# Shaping a minibinder for a Porphyromonas resolvase HTH domain-containing protein

The target is a resolvase HTH domain-containing protein from Porphyromonas, or possibly one domain of it.

Target sequence: MISHGRRGTHKRYLCKNCGSSFTGKRHISKEQIWDLYQSGLPQAKIAEALGVSPSTIKRRLQEVSVDFKTPILSDGVIHIDETYWGRNQGLIVALDDKSGCVLYREWISHESKVDYATSLKKIEEGGYKILAVVTDGGVGLDVALKHFPTQMCQYHFIAIVRRKLTLRPKLPASQELLALAMSVGKMSHITFCSQLKKWETKWDTFLKEKTINDENGKWQYTHKSLRSAHFSFRQYLPTLFTYEEHPDIQIPKTNNAIEGLFTALKSRLRAHNGMSQAHKKRFVDGFFRHRDIAQFTSKKEEGQ

Starting binder: MLTDDEQDEIIEKAIEAFLRHKADSESGRIIRDLNGKPVTAEIIENQATPVEIDGELYLEFDSDGETRRVRLSDVLKQ

Here is the predicted structure of the unmutated complex.
């Protein structure tokens, strides 16, 4: 760490190997170029902004290394979910909650389903003990998660109920049920169950109202969306308050970390449409370079 | 003919069975309609109703422009 005169930021850095006599600007790092590229800038714009040739940018992008320091992890709470950006292109990702490290990721497609149970098994075979799982209630959860404490993301639960009832429901029963869903993060399990039971008792007769088609005598329940939203409460209630049952492992109420990760990834992929599959895989690997765990380790066993 | 109370009881039993099937994923059992298509939350979201045909009870619902049926015994079987 050597400083040289003010203008000399760099008139010169003292480095025997690079010979960098920087007239004005510092040496442009591969990481800086990669970060700009992943933010969506075309290579030509990066070259222009940094004052180098486009071939220099292309070469630097081809030289990117994914050698990052990651913490050694033995256990924790994970988020696991899948995301897609093409018909046959997607990822399943498992993320350690506290560190943000990616414990597992696998390429998936709509035609090659990845069993969540298999993914969790591989994580534990790598030496990481799963203390609990946070998820958005996706398909396959029941199969994968029976052996683990599981927390349904409370924000996703609210979103499911809002989708069924709309943003501003007009029926008093729907208004009350939506308000209860939106309060899930502010209530204990016991209070939430008590409020749900109170709502069920109050609206039982209303929920059972039927509409009959005079032409054929067939009937349907009048309040379909309300009944469907109520079913969502019953479906997810066993996992909405898992964090209360395990206060010692600090299970988060939401899966925001993995949702934010997928949003960032997909935004960057859209900025670079038209990549070959090989380039896309390299781009995605580079996106994860800060997040992939270098190793689980029974070497840590050595606490020696 | 089924009374209103009987209709409601059949639907509640179906809901409870569906919730149990989801909770017991080791069963691996997939409930299928009469055409072999899997039946999931569609029983609830599409407002399945009980119907009796030739002495047997079914849950009937409309999905994607067609009427689908699943045997009630297949839903309740555990």
């Amino acid at each position: 760490m050597i400083s040289h005169g003010r203008r000399g930021t760099h008139k010169r850095y003292l480095c025997k190997n690079c010979g960098s006599s920087f007239t004005g600007k510092r040496h442009i790092s591969k990481e800086q170029i990669w970060d700009l590229y992943q933010s969506g800038l075309p290579q030509a714009k990066i070259a222009e902004a940094l004052g180098v040739s486009p071939s220099t940018i292309k070469r630097r992008l081809q030289e990117v290394s994914v050698d990052f320091k990651t913490p050694i992890l033995s256990d924790g709470v994970i988020h696991i979910d899948e995301t897609y950006w093409g018909r046959n292109q997607g990822l399943i990702v498992a993320l350690d909650d506290k560190s943000g490290c990616v414990l597992y990721r696998e390429w998936i497609s709509h035609e090659s389903k990845v069993d969540y149970a298999t993914s969790l098994k591989k994580i534990e075979e790598g030496g990481y003990k799963i203390l609990a799982v946070v998820t958005d209630g996706g398909v396959g959860l029941d199969v994968a998660l029976k052996h683990f404490p599981t927390q349904m993301c409370q924000y996703h639960f609210i979103a499911i109920v809002r989708r069924k009832l709309t943003l501003r429901p007009k029926l008093p029963a729907s208004q009350e049920l939506l308000a209860l869903a939106m309060s899930v993060g502010k209530m204990s399990h016991i209070t939430f169950c008590s409020q749900l039971k109170k709502w069920e008792t109050k609206w039982d007769t209303f929920l059972k109202e039927k509409t009959i088609n005079d032409e054929n005598g067939k009937w349907q329940y009048t309040h379909k969306s309300l009944r469907s939203a109520h079913f969502s409460f019953r479906q997810y209630l066993p996992t909405l308050f898992t964090y209360e049952e395990h206060p010692d492992i600090q299970i988060p109420k939401t899966n925001n970390a993995i949702e934010g990760l997928f949003t960032a990834l997909k935004s960057r992929l859209r900025a670079h449409n038209g990549m070959s599959q090989a380039h896309k895989k390299r781009f995605v690997d580079g996106f994860f370079r800060h997040r992939d765990i270098a190793q689980f380790t029974s070497k840590k066993e050595e606490g020696q | 003919m089924l009374t209103d109370d009987e209709q409601d009881e059949i639907i509640e039993k179906a809901i409870e069975a569906f919730l149990r099937h989801k909770a017991d994923s080791e069963s691996g059992r997939i409930i299928r309609d009469l055409n072999g298509k899997p039946v999931t939350a569609e029983i609830i979201e599409n407002q399945a109703t009980p119907v009796e045909i030739d002495g047997e009870l079914y849950l009937e619902f409309d999905s994607d422009g067609e009427t689908r049926r699943v045997r009630l015994s297949d839903v309740l079987k555990q």

Every structure and outcome here is computed, and none comes from a binding experiment.

## The acidic side of helix 1

The first candidate, D8N/E12K/T49I, ranks far worse than the starting design. In the binder's first helix, Asp8 originally forms a salt bridge with target Lys210, hydrogen-bonds to Tyr221 and rests against Lys208, while binder Glu12 pairs with target Arg234. The replacements remove one negative charge and reverse the other, a likely mismatch for this basic surface. They also alter binder Thr49, in strand 1 beside target Trp219. No reliable pose emerges.

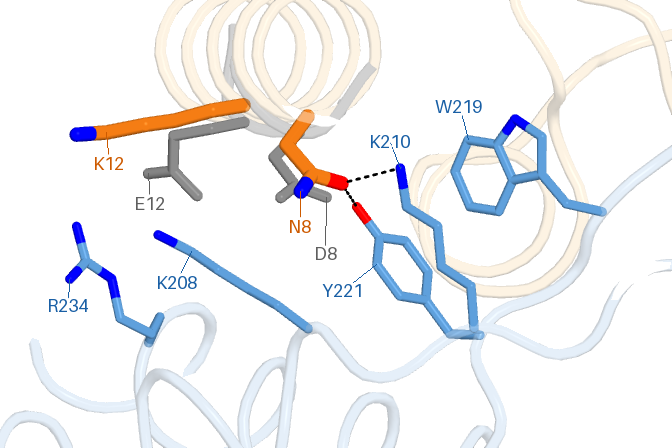
D8N and E12K near target Lys208, Lys210, Tyr221 and Arg234, with old side chains gray, new ones orange and target residues blue. The close-ups each come from a single predicted structure, whose polar contacts are dashed; a bond that most other predictions lack is treated as absent in the text.

D8E/E12F/F18Y is strongly disfavored by the calculation. Binder position 8 keeps its charge but grows longer, position 12 loses the acid that meets target Arg234, and binder Phe18, which lies against target Phe231, gains a hydroxyl. The binder cannot be placed with confidence, so its new contacts are unknown.

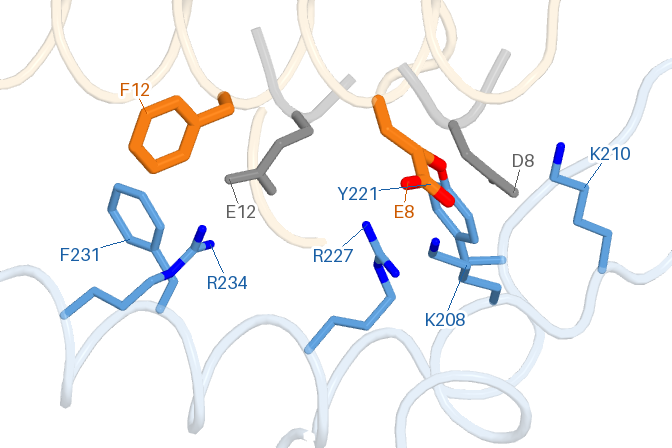
D8E and E12F with target Lys210, Tyr221, Phe231 and Arg234.

With D8F/K22R/P50L, predicted affinity is much lower. A phenyl ring cannot make the polar bonds of binder Asp8. But the binder also changes at Lys22, beside target Asp142 and Gln235, and at Pro50, against target Trp219, and there is no dependable pose to interpret.

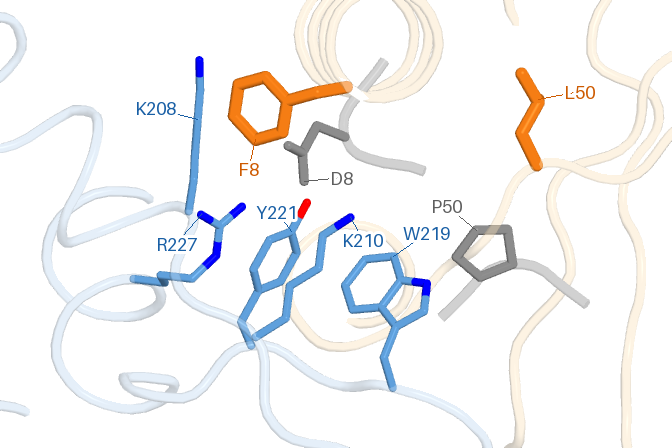
D8F and P50L with target Lys208, Lys210, Trp219 and Tyr221.

## Helix 1 and the adjoining loop

L19V/E26D ranks worse than the starting design, which is still the running best. Leu19, on binder helix 1, spans target Phe231, Arg234 and Gln235, whereas the shorter valine reaches only Phe231. In the binder's loop, Asp26 gains a salt bridge to target Lys146, but helix 2 loses contacts with target Phe231 and Lys224. The lost packing may outweigh the new charge pair.

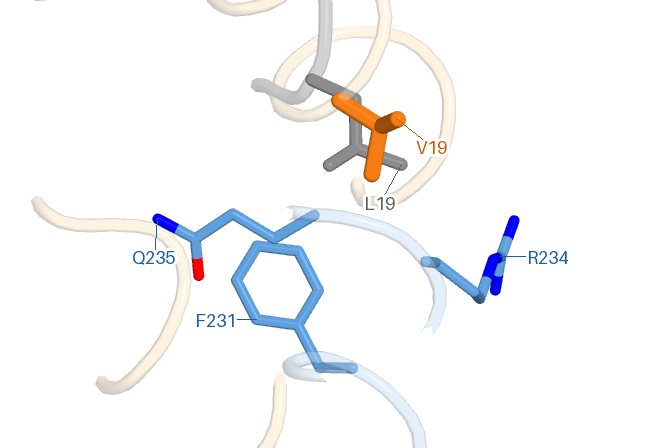
L19V beside target Phe231, Arg234 and Gln235.

The calculation favors K22Q/D24S, which becomes the running best. Binder Gln22 only grazes target Lys146 and Gln235, where lysine lay against Asp142 and Gln235. Loop position 24, previously without a steady partner, now hydrogen-bonds through its backbone to target Lys146. That bond may help, though neither replacement is tested alone.

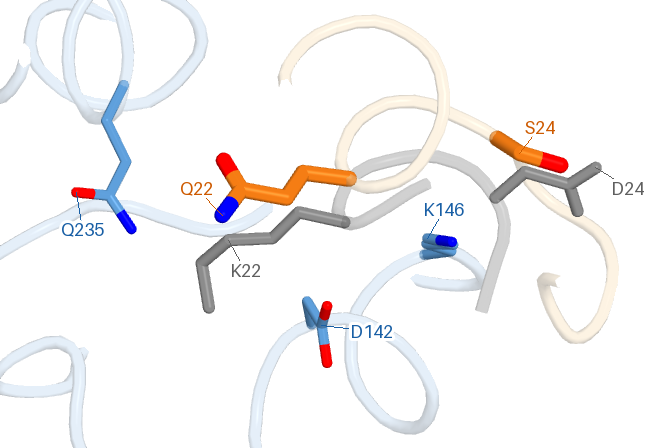
K22Q and D24S near target Asp142, Lys146 and Gln235.

D8E/S24Y/E60Y ranks far below the new running best. It lengthens binder Asp8, puts a bulky ring in the loop by target Lys146, and removes the strand 2 acid that pairs with target Lys218. The pose is uncertain. Glutamate's second poor showing at position 8 suggests that reach matters as well as charge.

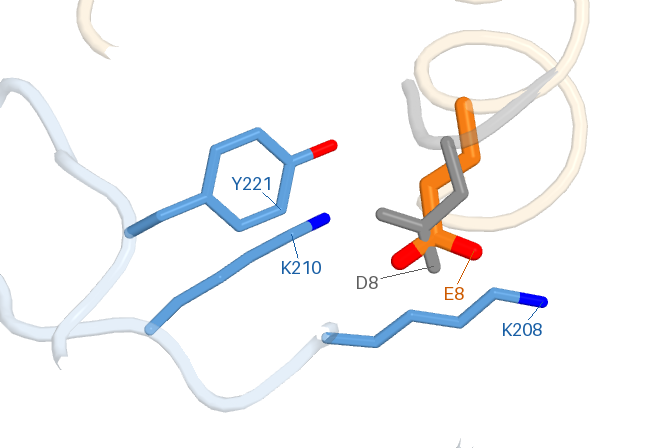
D8E beside target Lys208, Lys210 and Tyr221.

## Around target Phe231 and Arg234

Predicted affinity is much lower for L19A/E26Q. Binder Ala19 keeps contact with target Phe231 but gives up Arg234 and Gln235, while loop position 26 has no stable partner before or after. Although binder Ile15 and Phe18 pick up packing nearby, the shortened side chain at 19 is the likelier cause.

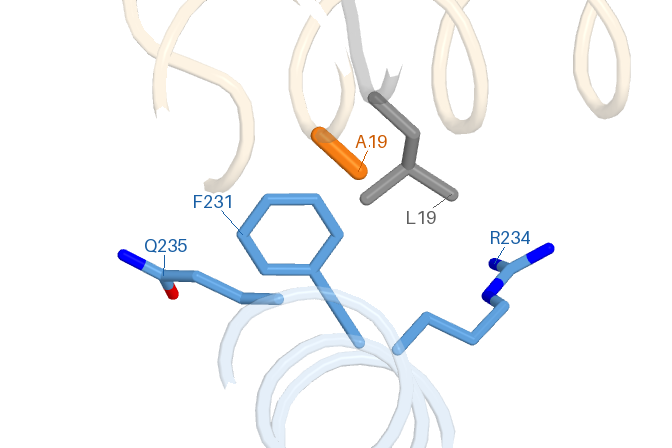
L19A with target Phe231, Arg234 and Gln235.

D4S/I15L/A23S leaves the ranking about the same and is not carried forward. At the start of helix 1, Ser4 hydrogen-bonds to target Lys210 in place of aspartate's salt bridge and backbone bond. Binder Leu15 covers target Phe231 as isoleucine does, and Ser23, like alanine, just brushes target Lys146. Similar contacts plausibly explain the similar result.

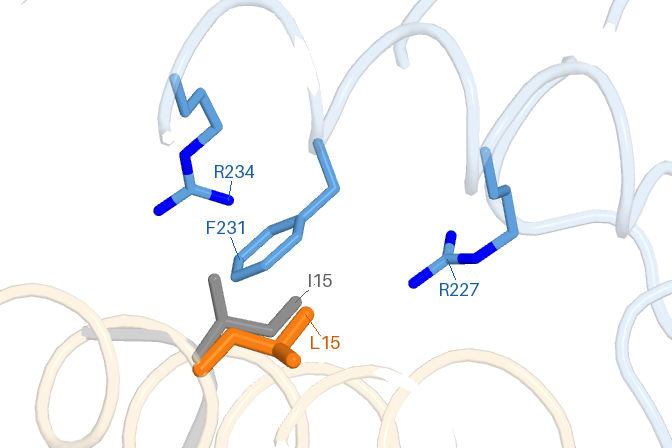
I15L near target Arg227, Phe231 and Arg234.

E12A/E45M/E60K is heavily disfavored by the calculation. The binder loses the acids that pair with target Arg234 and Lys218, and position 60 takes a potentially repulsive positive charge. Glu45, on binder helix 2, has only a marginal contact with target Ser228 to lose. Without a trustworthy pose, methionine's effect there is unclear.

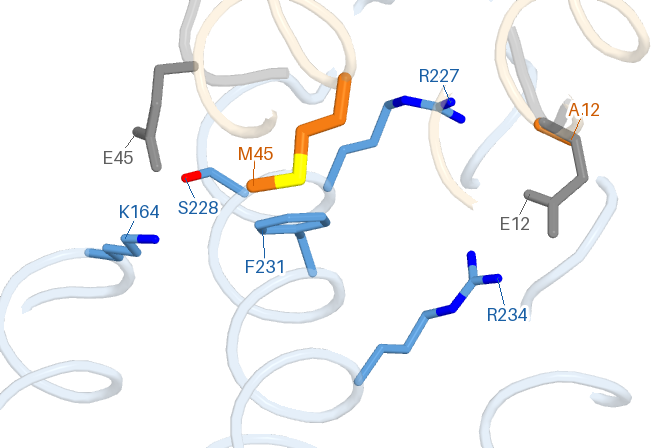
E45M and E12A laid onto the earlier design's pose, with target Arg227, Ser228, Phe231 and Arg234.

I15F/E16D/L19M ranks far worse. Binder Phe15 still meets target Phe231, and Asp16 turns a faint contact with target Arg234 into a salt bridge. However, Met19 retains only target Gln235, the pose shifts, and binder Ala41 leaves target Phe231. The bigger ring and longer methionine may fit this patch less well than compact, branched side chains.

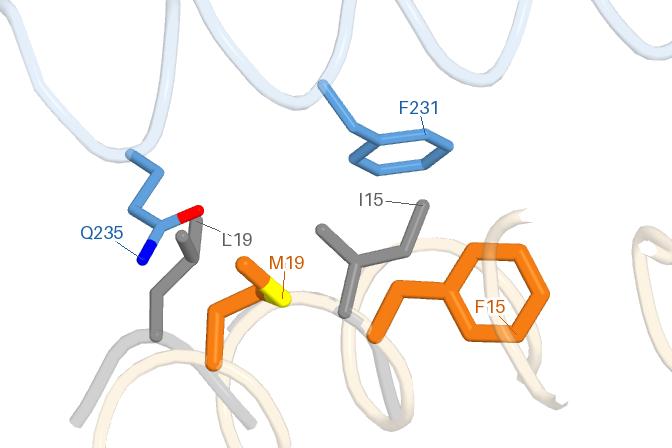
L19M and I15F by target Phe231 and Gln235, with the old binder laid onto the new pose.

For I15L/A23Q/E45I, predicted affinity is higher, and all three replacements join the running best. Binder Ile45 lies against target Arg227, Ser228 and Phe231, where glutamate hardly engaged. Leu15 stays on target Phe231, and Gln23 reaches lightly toward target Arg234 and Pro238. Binder Glu42 gains a hydrogen bond to target Ser228, while Asp4 and Gln7 lose their bonds to target Lys210. Nonpolar packing at 45 is an appealing explanation, but it is not isolated.

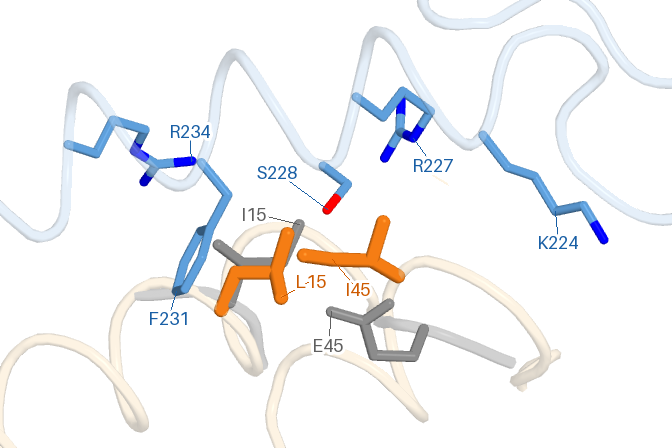
E45I and I15L by target Arg227, Ser228 and Phe231, with the old binder laid onto the new pose.

The calculation strongly disfavors L19Y/T49L. Binder Tyr19 contacts target Phe231 and Arg234 but not Gln235, and Leu49 adds target Lys218 to threonine's contact with Trp219. Meanwhile, binder Glu12 loses its salt bridge to target Arg234, and Gln22 its hydrogen bonds to target Lys146 and Gln235. Tyrosine's bulk may disturb these polar pairs.

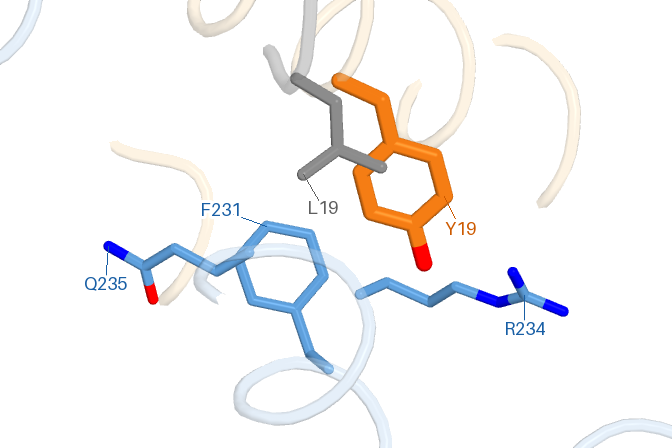
L19Y beside target Phe231, Arg234 and Gln235.

## Helix 2 and the target's strands

Q23N/N46D ranks about level with the running best, which stays as it is. Binder Asn23 still skims target Lys146 and Pro238, though no longer Arg234. On helix 2, Asp46 makes less contact with target Lys224 than asparagine does, and its new charge forms no salt bridge.

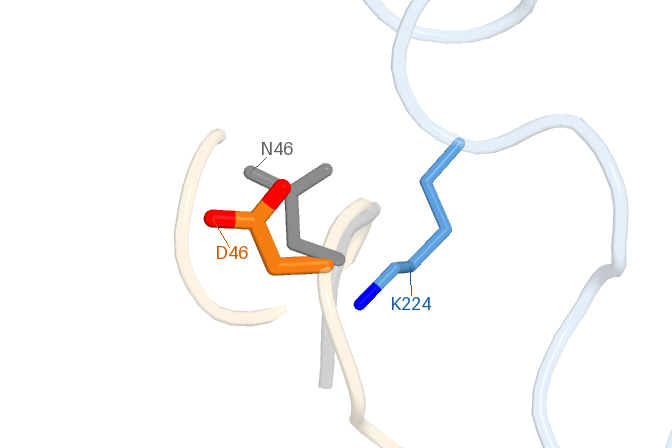
N46D next to target Lys224.

D8Q/Q23L/E42V brings a much lower predicted affinity. It removes the charges that link binder Asp8 to target Lys210 and binder Glu42 to target Lys164. Valine also cannot supply Glu42's hydrogen bond to target Ser228, and the lightly engaged position 23 turns nonpolar. No convincing pose results, as with the other candidates that replace Asp8.

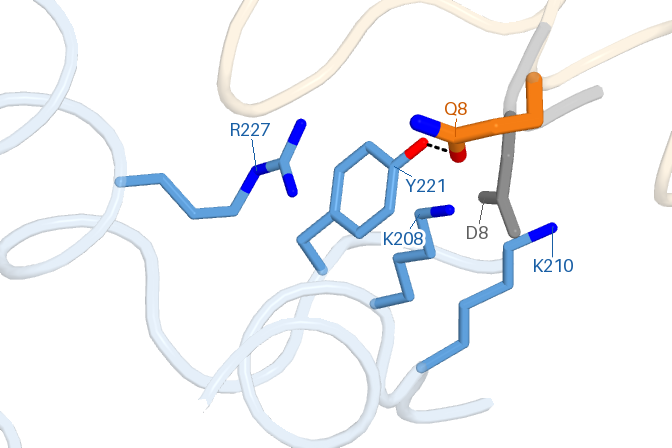
D8Q with target Lys208, Lys210, Tyr221 and Arg227.

D4Y/Q47Y/T49Q ranks better and becomes the running best. Where binder Asp4 only grazed target Lys210, tyrosine spreads across Lys210, Ile212 and Trp219. Binder Tyr47 leans on target Lys224, where glutamine had no steady contact, and Gln49 keeps the packing on target Trp219 while adding hydrogen bonds, including to its backbone. Helix 2 gains hydrogen bonds to target Lys224 and Arg227. Together these gains appear to outweigh the lost salt bridges from binder Glu60 and Asp62 to target Lys218.

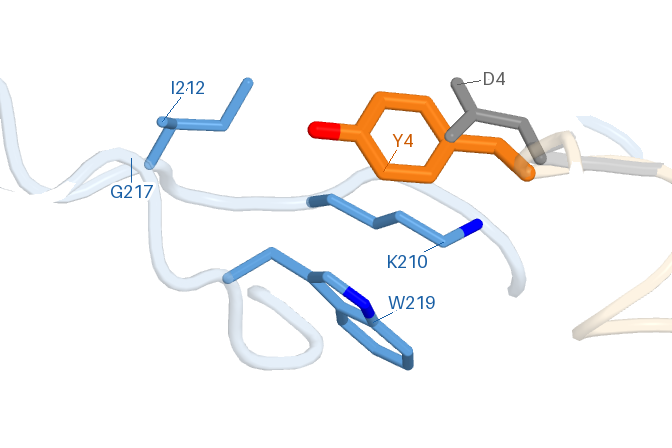
D4Y with target Lys210, Ile212, Gly217 and Trp219.

## The whole interface

The overall best design carries D4Y/I15L/K22Q/A23Q/D24S/E45I/Q47Y/T49Q. It ranks far better than the start, and its interface is predicted with confidence.

Final binder: MLTYDEQDEIIEKALEAFLRHQQSSESGRIIRDLNGKPVTAEIIINYAQPVEIDGELYLEFDSDGETRRVRLSDVLKQ

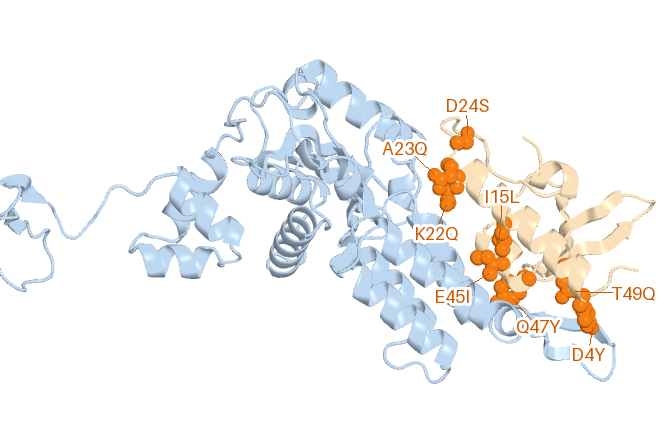
The final complex, with the target pale blue, the binder pale orange and side chains that differ from the start as orange spheres.

The predictions favor a binder that keeps Asp8 facing target Lys210 and Tyr221, and Glu12 facing target Arg234. Every candidate that replaces either ranks far worse, though always alongside other changes.

Around target Phe231, they favor medium-sized, branched nonpolar side chains: leucine or isoleucine at binder position 15, leucine at 19 and isoleucine at 45. Along the target's strands, the favored design places Tyr4 against target Lys210, Ile212 and Trp219, with Gln49 hydrogen-bonding to Trp219. Elsewhere, binder Tyr47 rests on target Lys224 and Gln22 bonds to target Gln235, while position 23 seems more tolerant.

The predictions argue against neutralizing or lengthening Asp8, removing the charge of Glu12, and exchanging Leu19 for a smaller, longer or aromatic side chain, even when a new salt bridge appears elsewhere.